# Mutating an antibody Fv against a bacterial DUF3553 protein

The surface this antibody covers is a patch of short strands and connecting loops on a bacterial DUF3553 domain-containing protein. It mixes polar and charged side chains with nonpolar ones and several glycines.

Target sequence: MSIARSQLSPEQLAHKWNRRFPIGTRVRYWTGTRDKPGKVSVTKSEAQVLGGHTAVLWVEGESGCISLSHVEPIAGGAA

Starting Fv: VH: QVQLQESGPGLVKPSETLSLTCTVSGGSLSNYYSSWVRQPPGKGLEWIGYISSSGIAYYNPSLKSRLTISVDMSKSQFSLTLSSATAADTAVYYCARGGILFSPGEGDYWGQGTLVTVSS VL: DIVMTQSPLSLPVTPGEPASISCRSSQSLLLSDGKSVLAWYLQKPGQSPQLLIYLDSNRASGVPDRFSGSGSGTDFTLKISRVEAEDVGVYYCMQLLKKSKTFGQGTRLEIK

Backbone model:
């Protein structure tokens, strides 16, 4: 099992995020591939797991959620 | 076995506050989202909002100005208040655990529902 | 809000025959990983809603395999391969992509 023991579950990823970063954290995020500069916003929700599959959150300025794999905190992000 | 039960007054006067509590037995609220959904008689389902086990609530924008959802982890309860009630708030109110956040195979758990009538 | 539109609103079916219920969203429900954040619920007569399908096509625990979901970001279908008497009730689709969640208006499945 090439990835099983070294990968965090979506639940663990969301929990790890929520312990470190409050709502209102400044983030860089991508709605597509990471080969572009990314957009900057602030988080408007805690990290959540959809359907046992993907950890997501919402940011200001986007109507849909963003996968945590496509979100990074930036300087001045944590309160 | 996990069970959810709604409780609260079945009759509310216009302009007063609608207040309900959901009690969870046979399980806990930890690491789950706890939701309220309503259904006006003869009509479809309407999502009201949900609350995380850490106490962060997320509300239907059409109700947000009148709505509070809270959780008491020690009692395994979560609650709904909706101020300034009108006849449009008459509905069966359901509480649910799971909703948006669930693992494959766990599913949702719902209460039986309780009718709240807003009438003079 | 995302508007969820179901068709038909009423679906009379002969037992043993297939049934198909359509749900259309006013906006794409796709995540960046290609999954659609759509669920199907059944409300049997006199009962609370119960989850049938999540993330477009995954059956919830205990749901018979005669139920299947499929979709393409904005157009979704729930199929029942052989309708049984216990399948009567109102079927709702629900989007969970946005912070504000919305249900379709419901499809009432009845036995002819």
């Amino acid at each position: 099992m090439s990835i099983a023991r070294s990968q965090l579950s979506p639940e663990q990823l969301a929990h790890k995020w929520n312990r470190r970063f409050p709502i209102g954290t400044r983030v860089r995020y991508w709605t597509g591939t990471r080969d572009k500069p990314g957009k900057v916003s602030v988080t408007k929700s805690e990290a959540q797991v959809l359907g046992g599959h993907t950890a997501v959150l919402w940011v200001e300025g986007e109507s849909g959620c963003i996968s945590l794999s496509h979100v990074e905190p930036i300087a001045g992000g944590a309160a | 076995q996990v069970q959810l039960q709604e409780s609260g007054p079945g009759l509310v006067k216009p302009s007063e506050t609608l207040s309900l509590t959901c009690t969870v037995s046979g399980g806990s609220l930890s690491n789950y989202y706890s939701s309220w959904v309503r259904q006006p008689p003869g009509k479809g389902l309407e999502w009201i909002g949900y609350i995380s086990s850490s106490g962060i609530a997320y509300y239907n924008p059409s109700l947000k100005s009148r709505l509070t959802i809270s959780v008491d982890m020690s009692k395994s309860q979560f609650s709904l208040t909706l101020s300034s009630a009108t006849a449009a708030d008459t509905a069966v109110y359901y509480c649910a655990r799971g909703g948006i956040l669930f693992s494959p195979g766990e599913g949702d758990y719902w209460g039986q529902g309780t009718l709240v009538t807003v009438s003079s | 809000d995302i508007v969820m539109t179901q068709s038909p609103l009423s679906l009379p079916v002969t037992p043993g025959e297939p049934a198909s219920i359509s749900c259309r969203s006013s906006q794409s429900l796709l995540l960046s990983d290609g999954k659609s954040v759509l669920a199907w619920y059944l409300q049997k007569p006199g009962q609370s809603p119960q989850l049938l399908i999540y993330l477009d096509s995954n059956r919830a625990s205990g749901v018979p395999d005669r139920f299947s979901g499929s979709g393409s970001g904005t157009d979704f279908t729930l199929k029942i391969s052989r309708v049984e008497a216990e399948d009567v009730g109102v079927y709702y689709c629900m989007q969970l992509l946005k912070k504000s969640k919305t249900f379709g208006q419901g499809t009432r499945l009845e036995i002819k």

Numbering runs sequentially along each chain. All the structures and binding effects here are computed, and none comes from a laboratory test. Each candidate is built on the current lead, initially the starting Fv, and compared with it.

## Light-chain K99T

Light-chain Lys99, in CDR-L3, lies against target Trp58 and hydrogen-bonds to the backbone of target Lys44. With K99T in place, predicted binding is about the same as for the current lead, so the mutation is not kept. Threonine retains the tryptophan contact and drops the hydrogen bond, which suggests that bond is worth little.

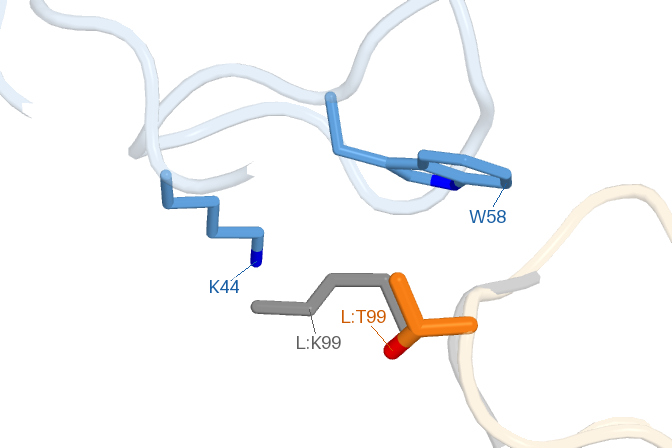
Light-chain K99T beside target Lys44 and Trp58, with the old side chain gray, the new one orange and target residues blue. These views use one predicted model apiece and draw its polar contacts as dashes; the text counts only contacts that most of the models share.

## Heavy-chain L101I

Heavy-chain Leu101, in CDR-H3, only grazes target Gln48 and Val49. If we introduce L101I, what we see is steady predicted binding, and the lead stands. Isoleucine meets target Leu50 and makes a backbone hydrogen bond with Gly51, while heavy-chain Tyr58 loses a hydrogen bond to target Glu46. Gain and loss may cancel.

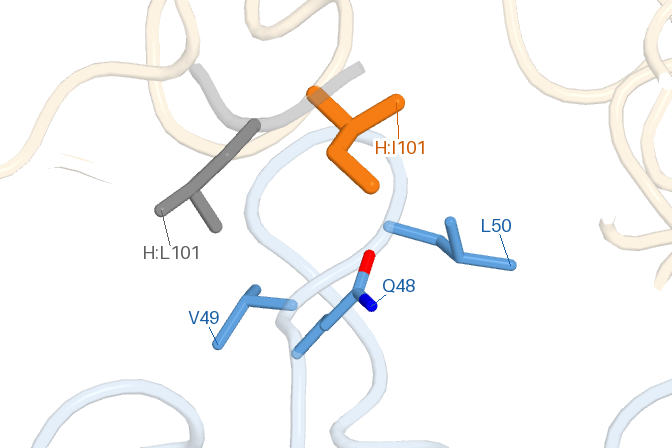
Heavy-chain L101I with target Gln48, Val49 and Leu50.

## Heavy-chain I56L

Heavy-chain Ile56, in CDR-H2, rests against target Glu46. The binder is altered by I56L, and its modelled grip is thereby loosened, so isoleucine stays. Leucine leaves Glu46 and just brushes target Ile23. Heavy-chain Ser54 and Tyr58 both lose their hydrogen bonds to Glu46, although heavy-chain Leu101 gains contact with target Leu50. Isoleucine's branching close to the backbone probably helps hold this polar cluster in position.

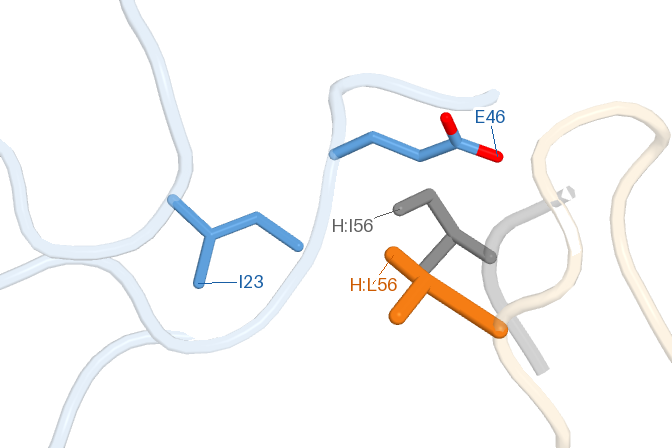
Heavy-chain I56L with target Ile23 and Glu46.

## Heavy-chain P104V/light-chain K98T

Heavy-chain Pro104, in CDR-H3, touches target Gly52, and light-chain Lys98, in CDR-L3, touches target Ser63. Predicted binding after P104V/K98T is stronger, and this candidate becomes the current lead. Valine gives up Gly52 for a faint contact with target Glu11, while threonine still sits against Ser63. These contacts do not explain the gain, and this candidate alone cannot assign it to either mutation.

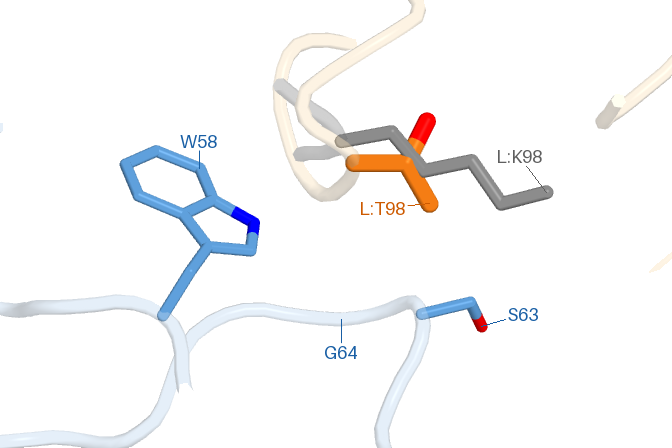
Light-chain K98T with target Trp58, Ser63 and Gly64.

## Light-chain L97Q

Light-chain Leu97, in CDR-L3, covers target Gly64, and its backbone hydrogen-bonds to target Trp58 and the backbone of Cys65. With L97Q in place, computed binding matches that of the current lead, which is retained. Glutamine preserves those contacts and adds a side-chain hydrogen bond to the Cys65 backbone, and heavy-chain Tyr58 settles against target Glu46. The new bond may only repay the cost of taking an amide out of water.

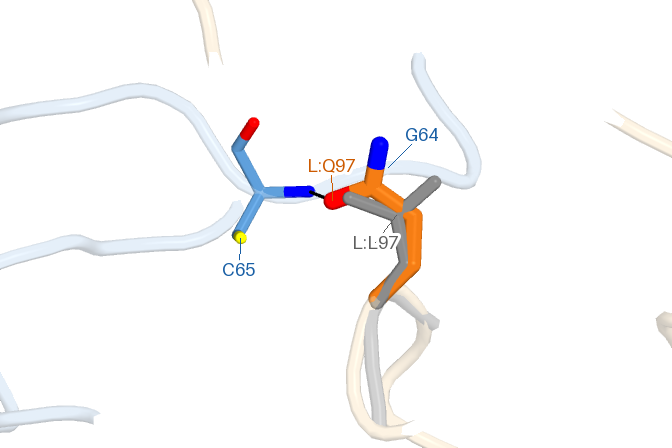
Light-chain L97Q with target Gly64 and Cys65.

## Heavy-chain F102Y

In the current lead, heavy-chain Phe102 of CDR-H3 lies on target Gly51 and makes backbone hydrogen bonds with Gly51 and Gly52. Introduce F102Y and predicted binding holds steady, so phenylalanine remains. Tyrosine trades those contacts for one with target Val49, and light-chain Tyr54 gains a hydrogen bond to target His53. The loop seems able to sit in more than one way at similar cost.

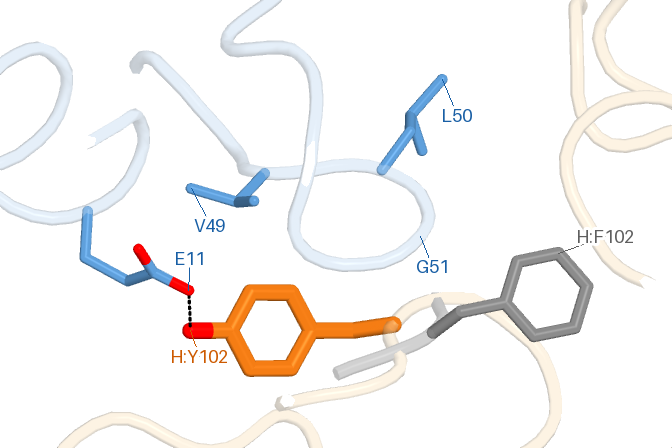
Heavy-chain F102Y with target Glu11, Val49, Leu50 and Gly51.

## Light-chain K99R

Light-chain Lys99 still touches target Trp58 and bonds to the target Lys44 backbone. The binder is altered by K99R, and its predicted grip stays as it was, as does the lead. Like threonine, arginine keeps only the Trp58 contact. A different positive side chain apparently offers nothing extra here.

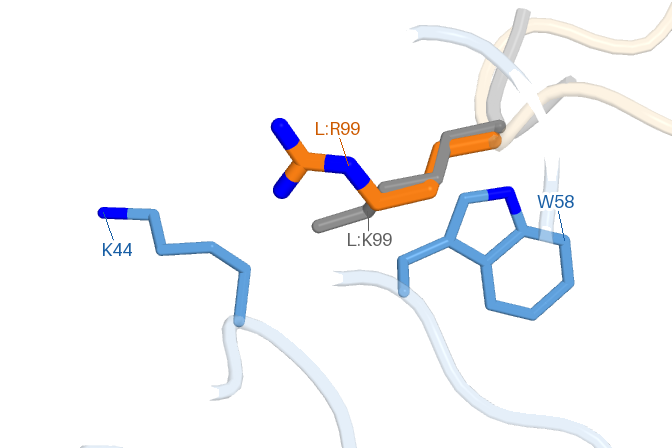
Light-chain K99R with target Lys44 and Trp58.

## Light-chain K99L

The same light-chain lysine, between target Lys44 and Trp58, now becomes leucine. Binding after K99L is predicted to be stronger, and the mutation joins the lead. Leucine nestles against both target residues. Elsewhere, heavy-chain Tyr58 gains contact with target Glu46 and light-chain Leu31 loses target Val56.

The indole ring and the hydrocarbon part of target Lys44 probably form a ledge that suits a nonpolar side chain. Threonine may be too short to span it, while lysine and arginine bring a positive charge near another.

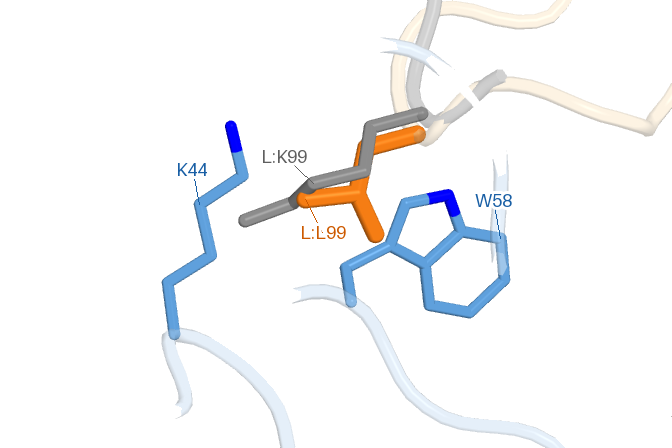
Light-chain K99L with target Lys44 and Trp58.

## Heavy-chain Y33H/light-chain L99D

Heavy-chain Tyr33, in CDR-H1, leans on target Gln48, and light-chain Leu99 spans target Lys44 and Trp58. With Y33H/L99D in place, modelled binding is weaker than for the current lead, and both are dropped. Histidine keeps the Gln48 contact and adds a hydrogen bond to it. Aspartate forms a salt bridge with Lys44 but leaves Trp58, and light-chain Leu31 picks up target Thr54 and Val56. A salt bridge may be poor compensation for uncovering the tryptophan, though the histidine could also be responsible.

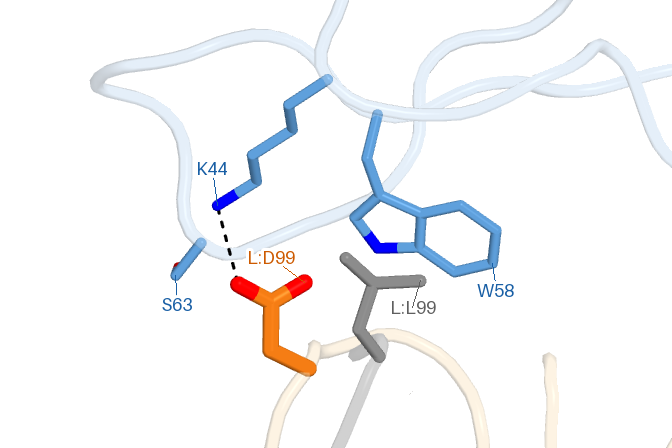
Light-chain L99D with target Lys44, Trp58 and Ser63.

## Light-chain T98K

Light-chain Thr98 sits against target Ser63, and this mutation restores the original lysine. If we introduce T98K, we see looser predicted binding, so threonine stays. Lysine touches Ser63 too, leaving the contacts uninformative, but a compact, uncharged residue may suit the loop better. The reversion shows that Thr98 helps in this background, without telling us whether heavy-chain Val104 does.

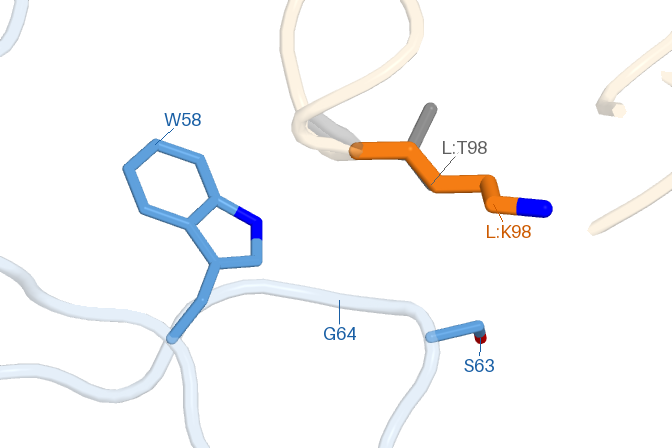
Light-chain T98K with target Trp58, Ser63 and Gly64.

## Light-chain K35Y

Light-chain Lys35, in CDR-L1, lies alongside target His53. The binder is altered by K35Y, which loosens its computed grip, and the lead is unchanged. Tyrosine also meets His53, so no lost contact explains the result. A rigid ring may simply fit less easily than a flexible chain.

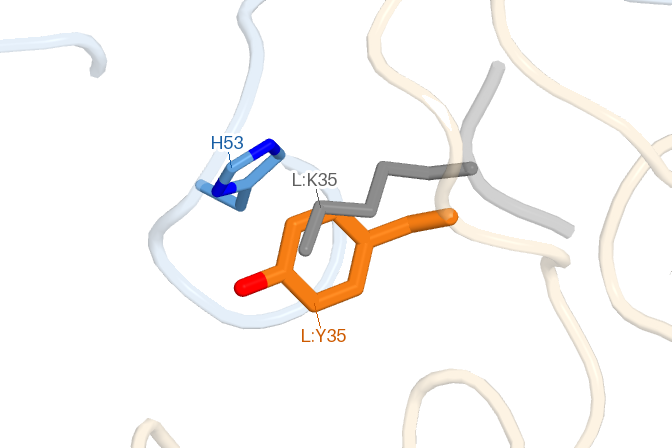
Light-chain K35Y with target His53.

## Light-chain K101V

Light-chain Lys101, in CDR-L3, makes only glancing contact with target Trp58. Predicted binding after K101V is far weaker, and the candidate is set aside. Valine has no lasting target contact, and heavy-chain Tyr58 no longer nestles against target Glu46. That seems too little for so large a drop. The lysine may support the shape of CDR-L3 or the pairing of the two chains.

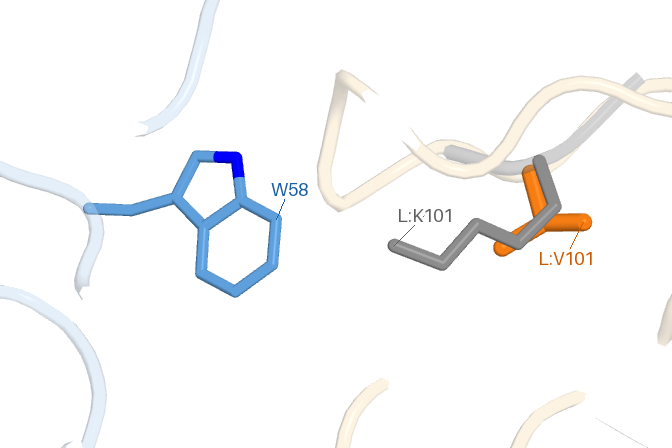
Light-chain K101V with target Trp58.

## Light-chain L97F

Light-chain Leu97 covers target Gly64, with its backbone bonded to target Trp58 and Cys65. With L97F in place, predicted binding is stronger than for the current lead, which this candidate replaces. Phenylalanine keeps the backbone bonds and extends across both Gly64 and Cys65. Light-chain Leu31 shifts from target Leu50 to Val56, and light-chain Leu55 takes up Leu50. Glycine leaves its backbone exposed, and a flat ring probably covers that surface better than leucine or glutamine can.

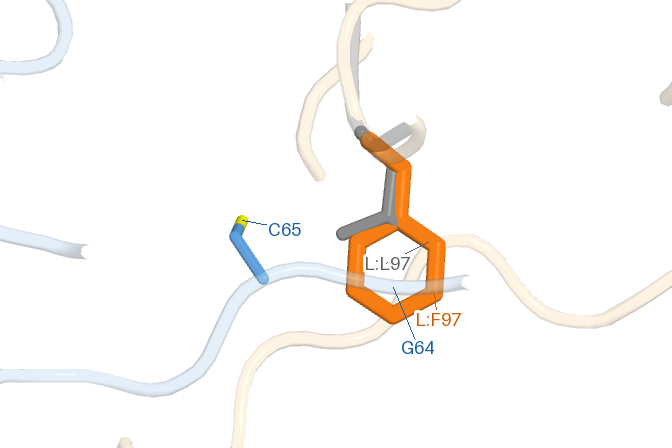
Light-chain L97F with target Gly64 and Cys65.

## Heavy-chain Y58W

Heavy-chain Tyr58, in CDR-H2, touches target Ser45 and hydrogen-bonds to Gln48 and to both the side chain and backbone of Glu46. Introduce Y58W and modelled binding loosens, so tyrosine is kept. Tryptophan contacts all these residues but bonds to none. Heavy-chain Ser52, Ser54 and Ile56 also lose their hold on Glu46, though heavy-chain Tyr33 gains a hydrogen bond to it. The bulkier ring, lacking a hydroxyl, probably disrupts the network.

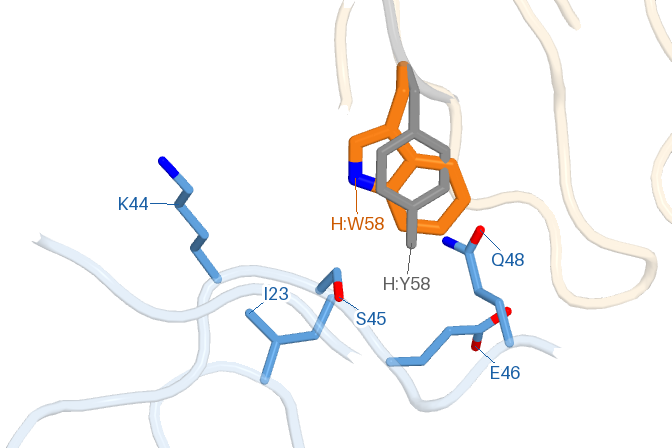
Heavy-chain Y58W with target Ile23, Lys44, Ser45, Glu46 and Gln48.

## Heavy-chain S54R

Heavy-chain Ser54, in CDR-H2, hydrogen-bonds to target Glu46. The binder is altered by S54R, leaving its predicted grip much as it was, and the mutation is not adopted. Arginine makes a salt bridge with Glu46 and reaches target Asn18. The cost of immobilizing and desolvating a long, charged side chain may offset those gains.

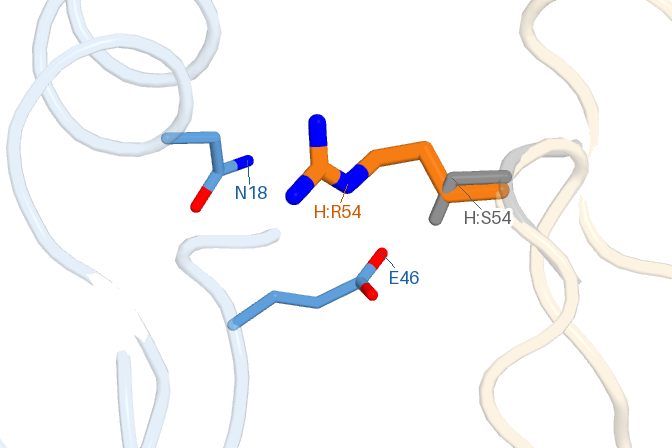
Heavy-chain S54R with target Asn18 and Glu46.

## Heavy-chain Y58D/light-chain L31Y

Heavy-chain Tyr58 touches target Ser45 and bonds to Glu46 and Gln48, while light-chain Leu31, in CDR-L1, rests on target Val56 and Cys65. Computed binding after Y58D/L31Y is far weaker, and neither is carried forward. Aspartate only skims Gln48. The new tyrosine keeps Leu31's partners and adds target Thr54 and Ser67. Light-chain Ser32 bonds to the Ser67 backbone, and heavy-chain Tyr33 to Glu46.

Losing Tyr58's bonds and putting a negative charge near Glu46 is a plausible cause, consistent with Y58W, but neither mutation is tested alone.

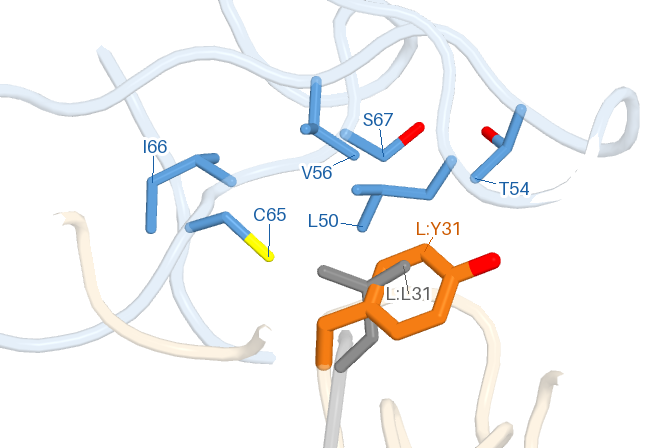
Light-chain L31Y with target Leu50, Thr54, Val56, Cys65, Ile66 and Ser67.

## Light-chain F97I

Light-chain Phe97 lies across target Gly64 and Cys65. With F97I in place, predicted binding is weaker than for the current lead, so the ring stays. Isoleucine keeps the backbone bonds to target Trp58 and Cys65 but covers neither Gly64 nor Cys65. Light-chain Lys35 loses target His53, and light-chain Leu31 regains target Leu50. Shape appears to matter here beyond hydrophobicity alone.

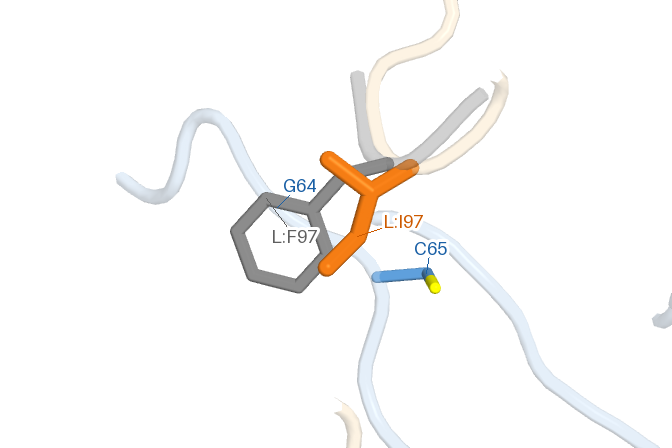
Light-chain F97I with target Gly64 and Cys65.

## Heavy-chain F102L

In the current lead, heavy-chain Phe102 only brushes target Val49, Leu50 and Gly51. If we introduce F102L, predicted binding holds steady, and the lead is unchanged. Leucine settles on Gly51 and forms a backbone hydrogen bond with it. Together with F102Y, this suggests a tolerant position.

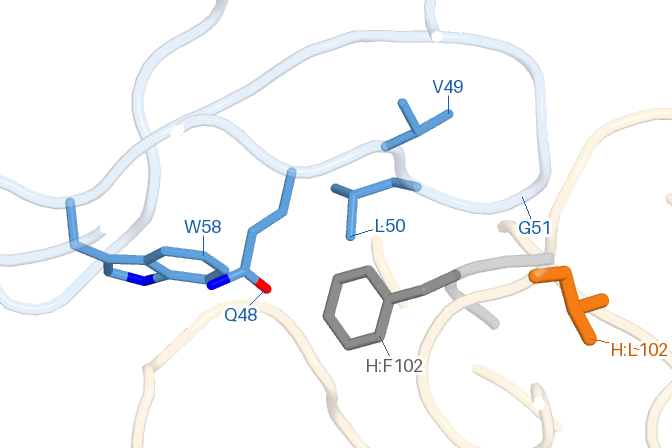
Heavy-chain F102L with target Gln48, Val49, Leu50, Gly51 and Trp58.

## The final design

The best design overall carries heavy-chain P104V and light-chain L97F/K98T/K99L. It is predicted to bind far better than the starting Fv, and its interface is modelled with confidence.

Final Fv: VH: QVQLQESGPGLVKPSETLSLTCTVSGGSLSNYYSSWVRQPPGKGLEWIGYISSSGIAYYNPSLKSRLTISVDMSKSQFSLTLSSATAADTAVYYCARGGILFSVGEGDYWGQGTLVTVSS VL: DIVMTQSPLSLPVTPGEPASISCRSSQSLLLSDGKSVLAWYLQKPGQSPQLLIYLDSNRASGVPDRFSGSGSGTDFTLKISRVEAEDVGVYYCMQLFTLSKTFGQGTRLEIK

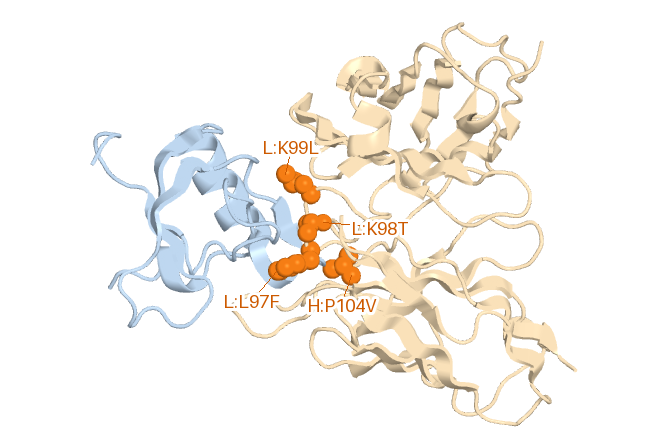
The final complex, with the target pale blue, the binder pale orange and side chains that differ from the start as orange spheres.

## What this target wants

Around target Lys44, Trp58 and Ser63 to Cys65, the predictions favor an uncharged stretch of CDR-L3. That means a flat ring at light-chain position 97 with its backbone bonds intact, a compact threonine at 98 and a nonpolar leucine at 99.

At target Glu46 and Gln48, they favor the existing polar network of heavy-chain Tyr50, Ser52, Ser54 and Tyr58, flanked by Tyr33 and Ile56. Arginine is tolerated at heavy-chain position 54, and the conservative swaps tried at heavy-chain 101 and 102 change little. Between these regions, light-chain Leu31, Val37 and Leu55 give nonpolar cover to target Leu50, Val56 and Cys65.

The predictions argue against replacing heavy-chain Ile56 or Tyr58, putting tyrosine in place of light-chain Lys35, or exchanging light-chain Lys101 for valine, however little that lysine touches the target. An added hydrogen bond or salt bridge is not enough to improve modelled binding in these candidates, whereas better nonpolar coverage from CDR-L3 appears to help.